Mutating a minibinder against dihydrofolate reductase

The target is dihydrofolate reductase from Ignavibacteriota.

Target sequence: MQKIIVAAVAQNGVIGNKGVMPWHSSEDFKYFKSLTLGNPVIMGRKTLESLGRPLKGRLNVVISRHMKSESPEVKVFSSLPEAYDYCENEAKAEKVFVIGGGQLYNEAIETADEMSISRMKFIAEGDVFFPPFDPSEWESEVKAEYDDFQVIWYKRK

Starting binder sequence: MNFEEFLKFFTEEERKIIEEAAEEFAKEMKKKIRENPVDYDFFEVDEIAEEFFKERGLDLIVAKYSSKGVKLGDLNMAVFDKYGVLKNQ

The two are predicted to dock like this:
Amino acid sequence: MQKIIVAAVAQNGVIGNKGVMPWHSSEDFKYFKSLTLGNPVIMGRKTLESLGRPLKGRLNVVISRHMKSESPEVKVFSSLPEAYDYCENEAKAEKVFVIGGGQLYNEAIETADEMSISRMKFIAEGDVFFPPFDPSEWESEVKAEYDDFQVIWYKRK
Amino acid sequence: MNFEEFLKFFTEEERKIIEEAAEEFAKEMKKKIRENPVDYDFFEVDEIAEEFFKERGLDLIVAKYSSKGVKLGDLNMAVFDKYGVLKNQ
Repeated sequence: MQKIIVAAVAQNGVIGNKGVMPWHSSEDFKYFKSLTLGNPVIMGRKTLESLGRPLKGRLNVVISRHMKSESPEVKVFSSLPEAYDYCENEAKAEKVFVIGGGQLYNEAIETADEMSISRMKFIAEGDVFFPPFDPSEWESEVKAEYDDFQVIWYKRK
Repeated sequence: MNFEEFLKFFTEEERKIIEEAAEEFAKEMKKKIRENPVDYDFFEVDEIAEEFFKERGLDLIVAKYSSKGVKLGDLNMAVFDKYGVLKNQ
């Protein structure tokens, strides 16, 4: 199973501000939907709260020690390894997307196979940052160019 | 930015137009979500909101203040928060 990080990252590394997404980008939202639709998405509880509702057409997997699974479209696990095991062995997923937040990205980047980074062409105010990583460990390609961001695809060497 | 902060960029007349459209959108969208809860997530609702506000000329109103960094998407985010559009009750 391929483990894929998906993130929108400002030029200064910001991904969040006070528990909410710090900017709006219609093209990035469309890209995100087209990329993840039909696949499991893994997120922290605060990311689910920020979205307000589970993502349509996707198995929603939430990492939380205190949240209970209450629907067929939302599964809850206490750890990322347990979530990966479920996605691979029960859901039979060929790929899974980790969609945030910052604490989950810090853990997921250690074992992720690929990353789709929407690199914003602007600086943003925020208190949550995408984890630093060594670019020499990754092959990269610009997959798409938009007015206010690029999509950079990373594959672990 | 919350809805009250967003409104401060606009004239009194523009605020009335924005507030009426926001209330109308929230009422209609909450009804759609109640009737078909699994059909609407943040991204579906955001697309619908963008179309709804453009149809009412709000993109043109907001564009007057683009030099101050205000975008139509800021309205969407502010409306969802103000009216609890995406929250379950």

All structures and mutation effects here come from computation, and none has been measured in an experiment.

The first mutant is E50F, in helix 3 of the binder, where Glu50 hydrogen bonds to the target's Ser26. Compared with the starting design, the predicted outcome is a large loss of binding. Phe50 rests against target His24, but the hydrogen bond is gone, and the binder's Phe42 and Phe43 both lose contact with target Leu51. The ring may gain its contact by shifting the rest of the helix.

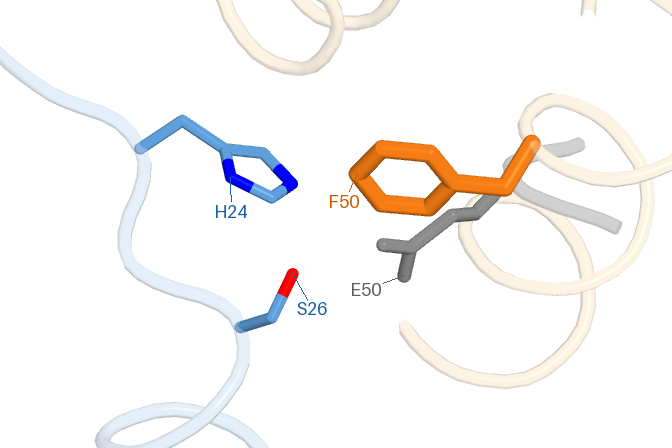
E50F near target His24 and Ser26, with the old side chain in gray, the new one in orange and target residues in blue. Here and below, any dashes link polar atoms that lie close in one sampled model; a bond that most other predictions lack is treated as absent in the text.

The next mutant pairs two loop mutations, D39E and L86Q. Asp39 only grazes target Lys56, while Leu86 lies against target Arg53. With these changes, predicted affinity rises. Glu39 forms a salt bridge with Lys56, and Gln86 hydrogen bonds to Arg53 through both backbone and side chain, although binder Pro37 loses its backbone bond to that arginine. Longer reach and a polar partner for arginine could each help, but their shares cannot be separated. Both mutations are carried forward.

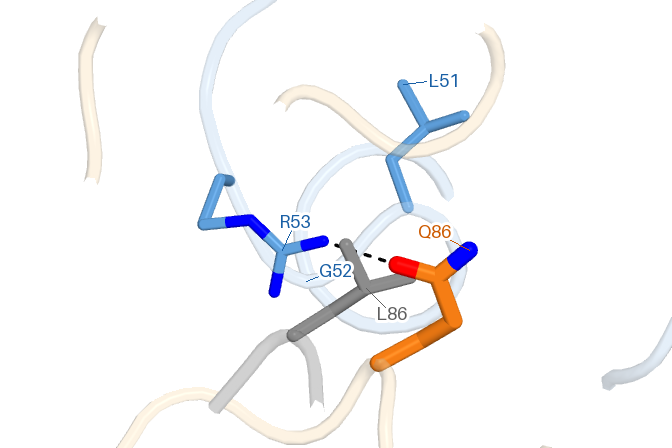
L86Q with target Leu51, Gly52 and Arg53.

E50Q and N76K come together. Glu50 bonds to target Ser26, and Asn76, in helix 5, makes slight contact with target His24. This mutant is predicted to be a much weaker binder than the best design so far. Gln50 keeps the Ser26 bond, while Lys76 leans on His24 and also bonds to Ser26, so the contacts do not explain the drop.

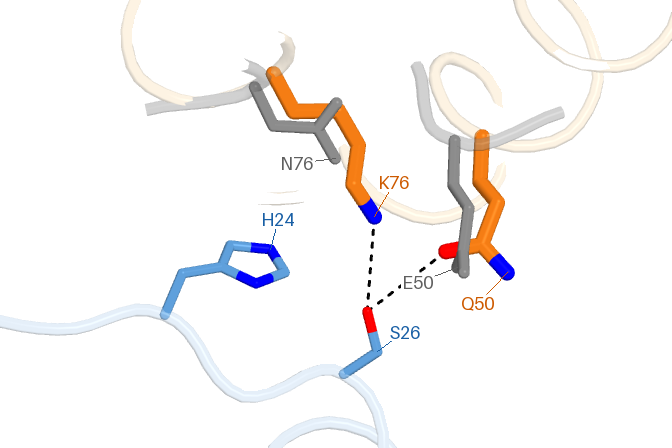
N76K and E50Q beside target His24 and Ser26.

E44W replaces a helix 3 glutamate that forms a salt bridge with target Lys33. Relative to the best design so far, it greatly weakens the modelled association. The mutant has no reliable bound position from which to read contacts. Tryptophan cannot pair charges with lysine, and its bulk may add to the problem.

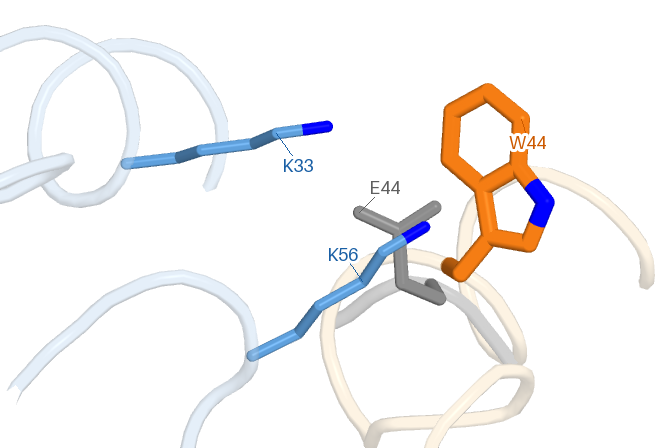
E44W laid onto the earlier design's pose, with target Lys33 and Lys56.

Y40D changes a loop tyrosine whose backbone hydrogen bonds to target Arg53. In this mutant, interaction with the target is expected to be strongly disfavoured, and the binder's placement is uncertain. Aspartate could in principle make the same backbone bond, so perhaps the tyrosine ring helps hold the loop in shape.

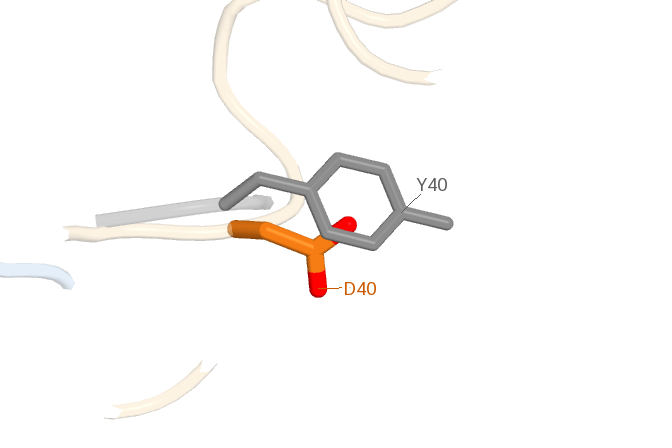
Y40D, with no target residue near enough to be drawn.

M77Y sits in helix 5, where Met77 rests on target His24. Set against the best design so far, this mutant ranks higher for predicted binding. Tyr77 keeps the His24 contact, lies against target Trp23 and hydrogen bonds to the Trp23 backbone. Binder Phe42 also gains contact with target Met21. A ring tipped with a hydroxyl seems to suit a patch offering both aromatic side chains and accessible backbone. M77Y is kept alongside D39E and L86Q.

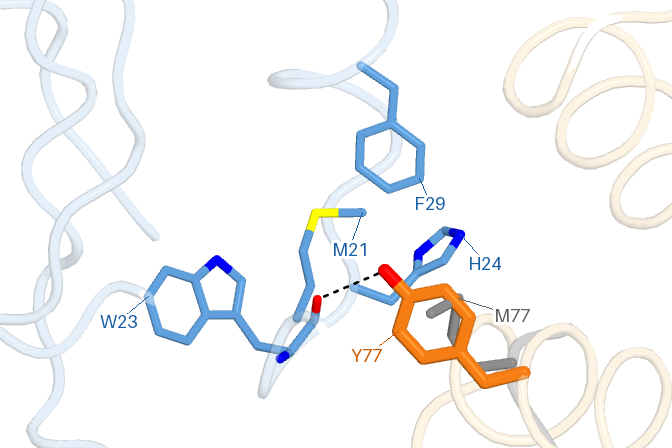
M77Y among target Met21, Trp23, His24 and Phe29.

N76K now appears alone, replacing the asparagine that skims target His24. Compared with the best design so far, the computed result is a large loss, even though Lys76 touches His24 and hydrogen bonds to it. Both mutants with this lysine fare badly despite added contacts, possibly because confining a charged, flexible side chain here costs more than it returns. The earlier double mutant therefore says little about E50Q itself.

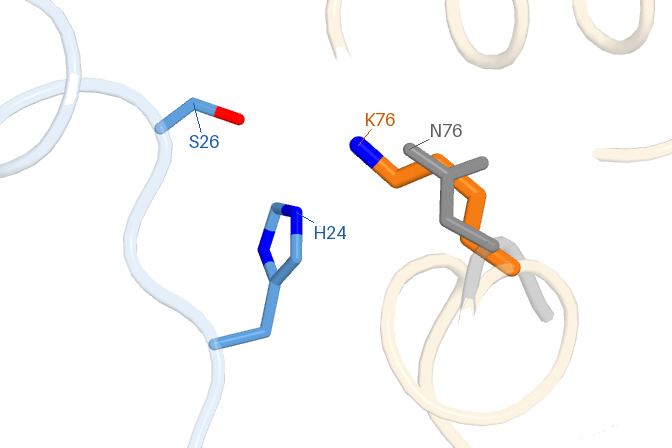
N76K next to target His24 and Ser26.

D46N alters helix 3, where Asp46 hydrogen bonds to target His24 and sits against both His24 and Phe29. With this mutation, predicted affinity falls sharply. Asn46 stays on Phe29 but bonds to target Ser26 instead. New contacts appear elsewhere, including a salt bridge from binder Glu50 to target Lys30, but binder Tyr77 loses its bond to Trp23 and binder Phe42 leaves Met21. The carboxylate's hold on His24 probably helps align this whole region.

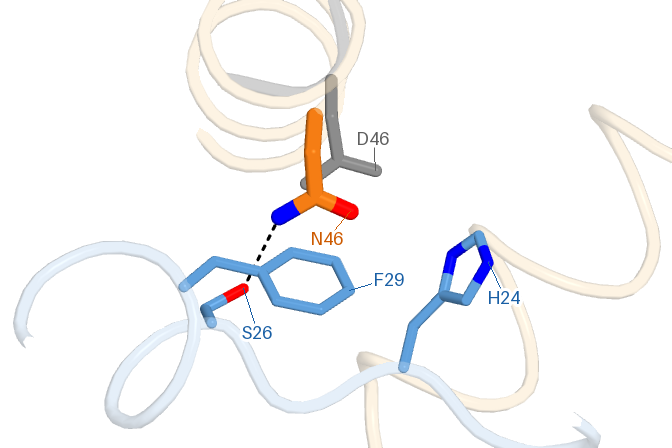
D46N with target His24, Ser26 and Phe29.

D41W replaces a loop aspartate that lies against target Leu55 and Lys56, hydrogen bonds to the Lys56 backbone and forms a salt bridge with target Arg58. The mutant is predicted to bind far more weakly than the best design so far. No dependable complex emerges, plausibly because a large neutral ring cannot stand in for a compact acid at this spot.

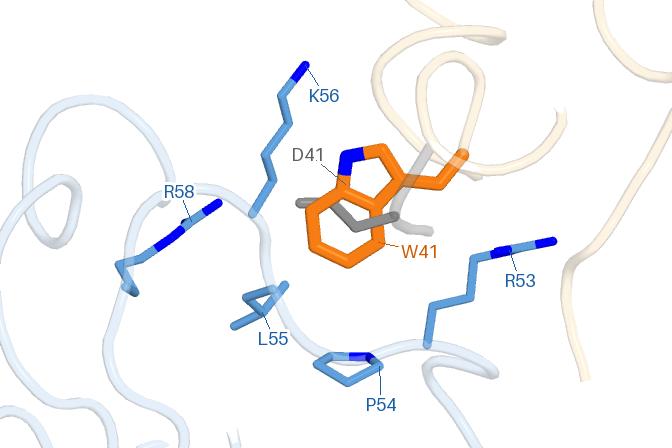
D41W beside target Arg53, Pro54, Leu55, Lys56 and Arg58.

Another mutant combines E47Q and Y77S. Glu47, in helix 3, hardly reaches target Lys33, whereas Tyr77 engages target Trp23 and His24. Relative to the best design so far, the pair greatly weakens the predicted association. Gln47 stays peripheral, and Ser77 keeps only the His24 contact. Binder Phe42 loses Met21, and binder Asp46 takes over the Ser26 bond from Glu50. Losing the tyrosine is a plausible cause, but neither mutation is tested alone.

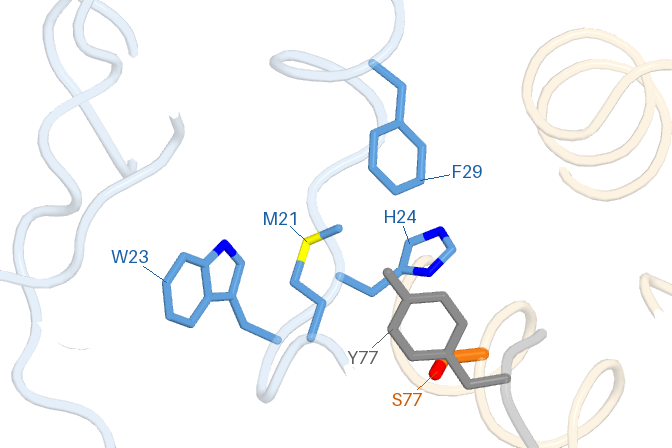
Y77S with target Met21, Trp23, His24 and Phe29.

F43V changes a helix 3 residue nestled among target Phe29, Phe32, Leu51 and Leu55. With valine here, binding is predicted to be strongly disfavoured. Val43 reaches only Phe29 and Lys33, and new salt bridges from binder Glu47 and Glu50 to target Lys33 and Lys30 do not make up the difference. Valine is probably too small to fill this hydrophobic patch.

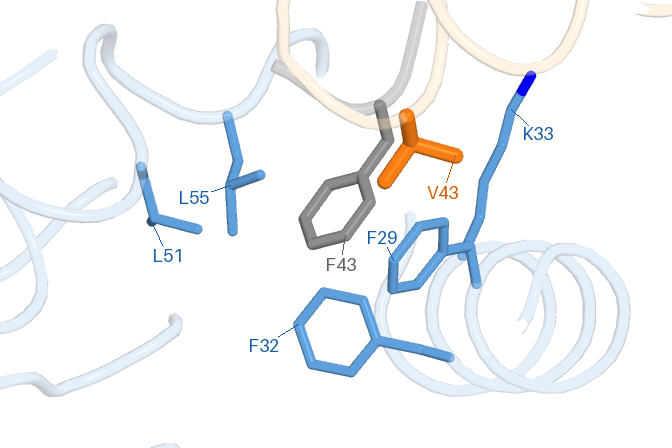
F43V among target Phe29, Phe32, Lys33, Leu51 and Leu55.

F43I with Y77M replaces the same phenylalanine and returns the tyrosine on target Trp23 and His24 to methionine. Against the best design so far, this mutant ranks far lower for computed binding. Ile43 touches target Phe29, Phe32 and Lys33 but neither leucine, and Met77 touches only His24. Both changes may contribute, since methionine has already trailed tyrosine at 77 and isoleucine, like valine, lacks the ring's reach.

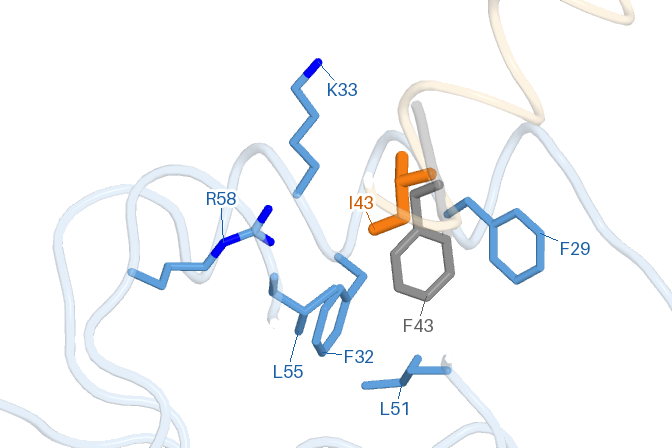
F43I with target Phe29, Phe32, Lys33, Leu51, Leu55 and Arg58.

D41G is paired with G73E. Asp41 holds target Leu55, Lys56 and Arg58, while Gly73, in helix 5, just brushes target His24. The predicted outcome, compared with the best design so far, is a large loss, with no trustworthy binding arrangement. Removing the aspartate fits the D41W result, though a looser loop or crowding by Glu73 could also be responsible.

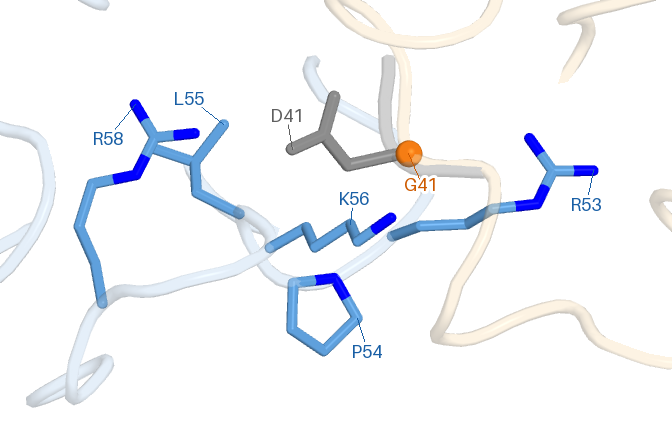
D41G near target Arg53, Pro54, Leu55, Lys56 and Arg58.

F42K replaces the helix 3 phenylalanine that contacts target Met21, Phe29 and Leu51. With this change, modelled affinity drops steeply, and the binder cannot be placed with confidence. The likely reason is that lysine brings a charge into a nonpolar patch while giving up the ring's broad surface.

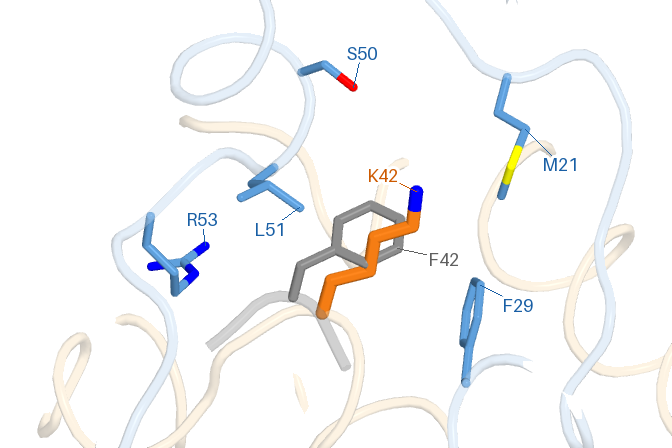
F42K with target Met21, Phe29, Ser50, Leu51 and Arg53.

I33W lies in helix 2, where the binder's Ile33 rests against target Arg53. This mutant is expected to be a much weaker binder than the best design so far. Trp33 still touches Arg53, and binder Glu39 and Glu44 gain contacts with target Lys56, but binder Gln86 loses its side-chain bond to Arg53. The larger ring may disturb how that arginine is held, though the contacts alone hardly account for so large a drop.

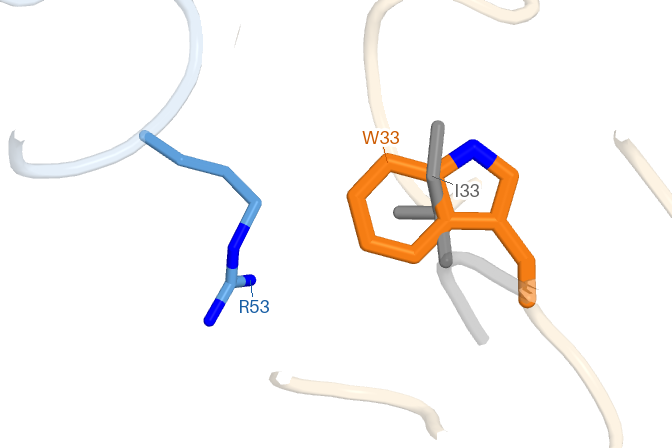
I33W beside target Arg53.

The best design overall carries D39E, M77Y and L86Q. It is predicted to bind better than the starting design, and its interface is modelled with confidence.

Final binder sequence: MNFEEFLKFFTEEERKIIEEAAEEFAKEMKKKIRENPVEYDFFEVDEIAEEFFKERGLDLIVAKYSSKGVKLGDLNYAVFDKYGVQKNQ

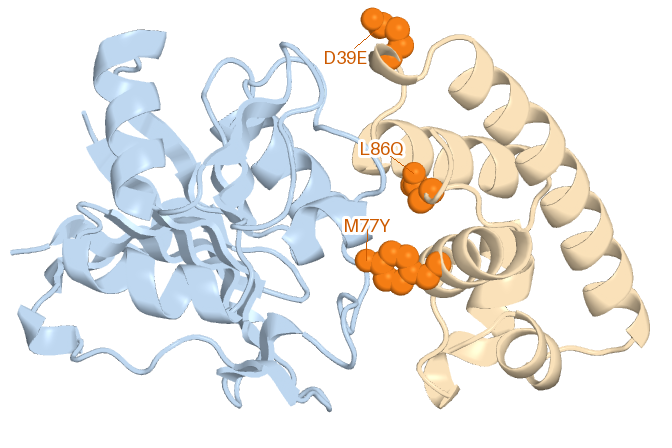
The whole final complex, with the target in pale blue, the binder in pale orange and the side chains changed by D39E, M77Y and L86Q as orange spheres.

For this target, the predictions favour an aromatic centre, with binder Phe42 and Phe43 covering target Met21, Phe29, Phe32, Leu51 and Leu55. Around it they favour acids at binder positions 39, 41 and 44, facing target Lys56, Arg58 and Lys33 respectively. Near target Trp23, His24 and Ser26, they prefer tyrosine at 77 and aspartate at 46, with glutamate retained at 50. Target Arg53 appears well served by the binder's Ile33, the Tyr40 backbone and a polar Gln86, although Gln86 and Glu39 are supported only as a pair.

The predictions argue against shrinking or charging the central rings, removing the paired acids, and placing aspartate at 40, lysine at 76 or bulky aromatics at 33, 41, 44 or 50. Several losing mutants gain hydrogen bonds or salt bridges, so a new contact needs to be weighed against what it displaces.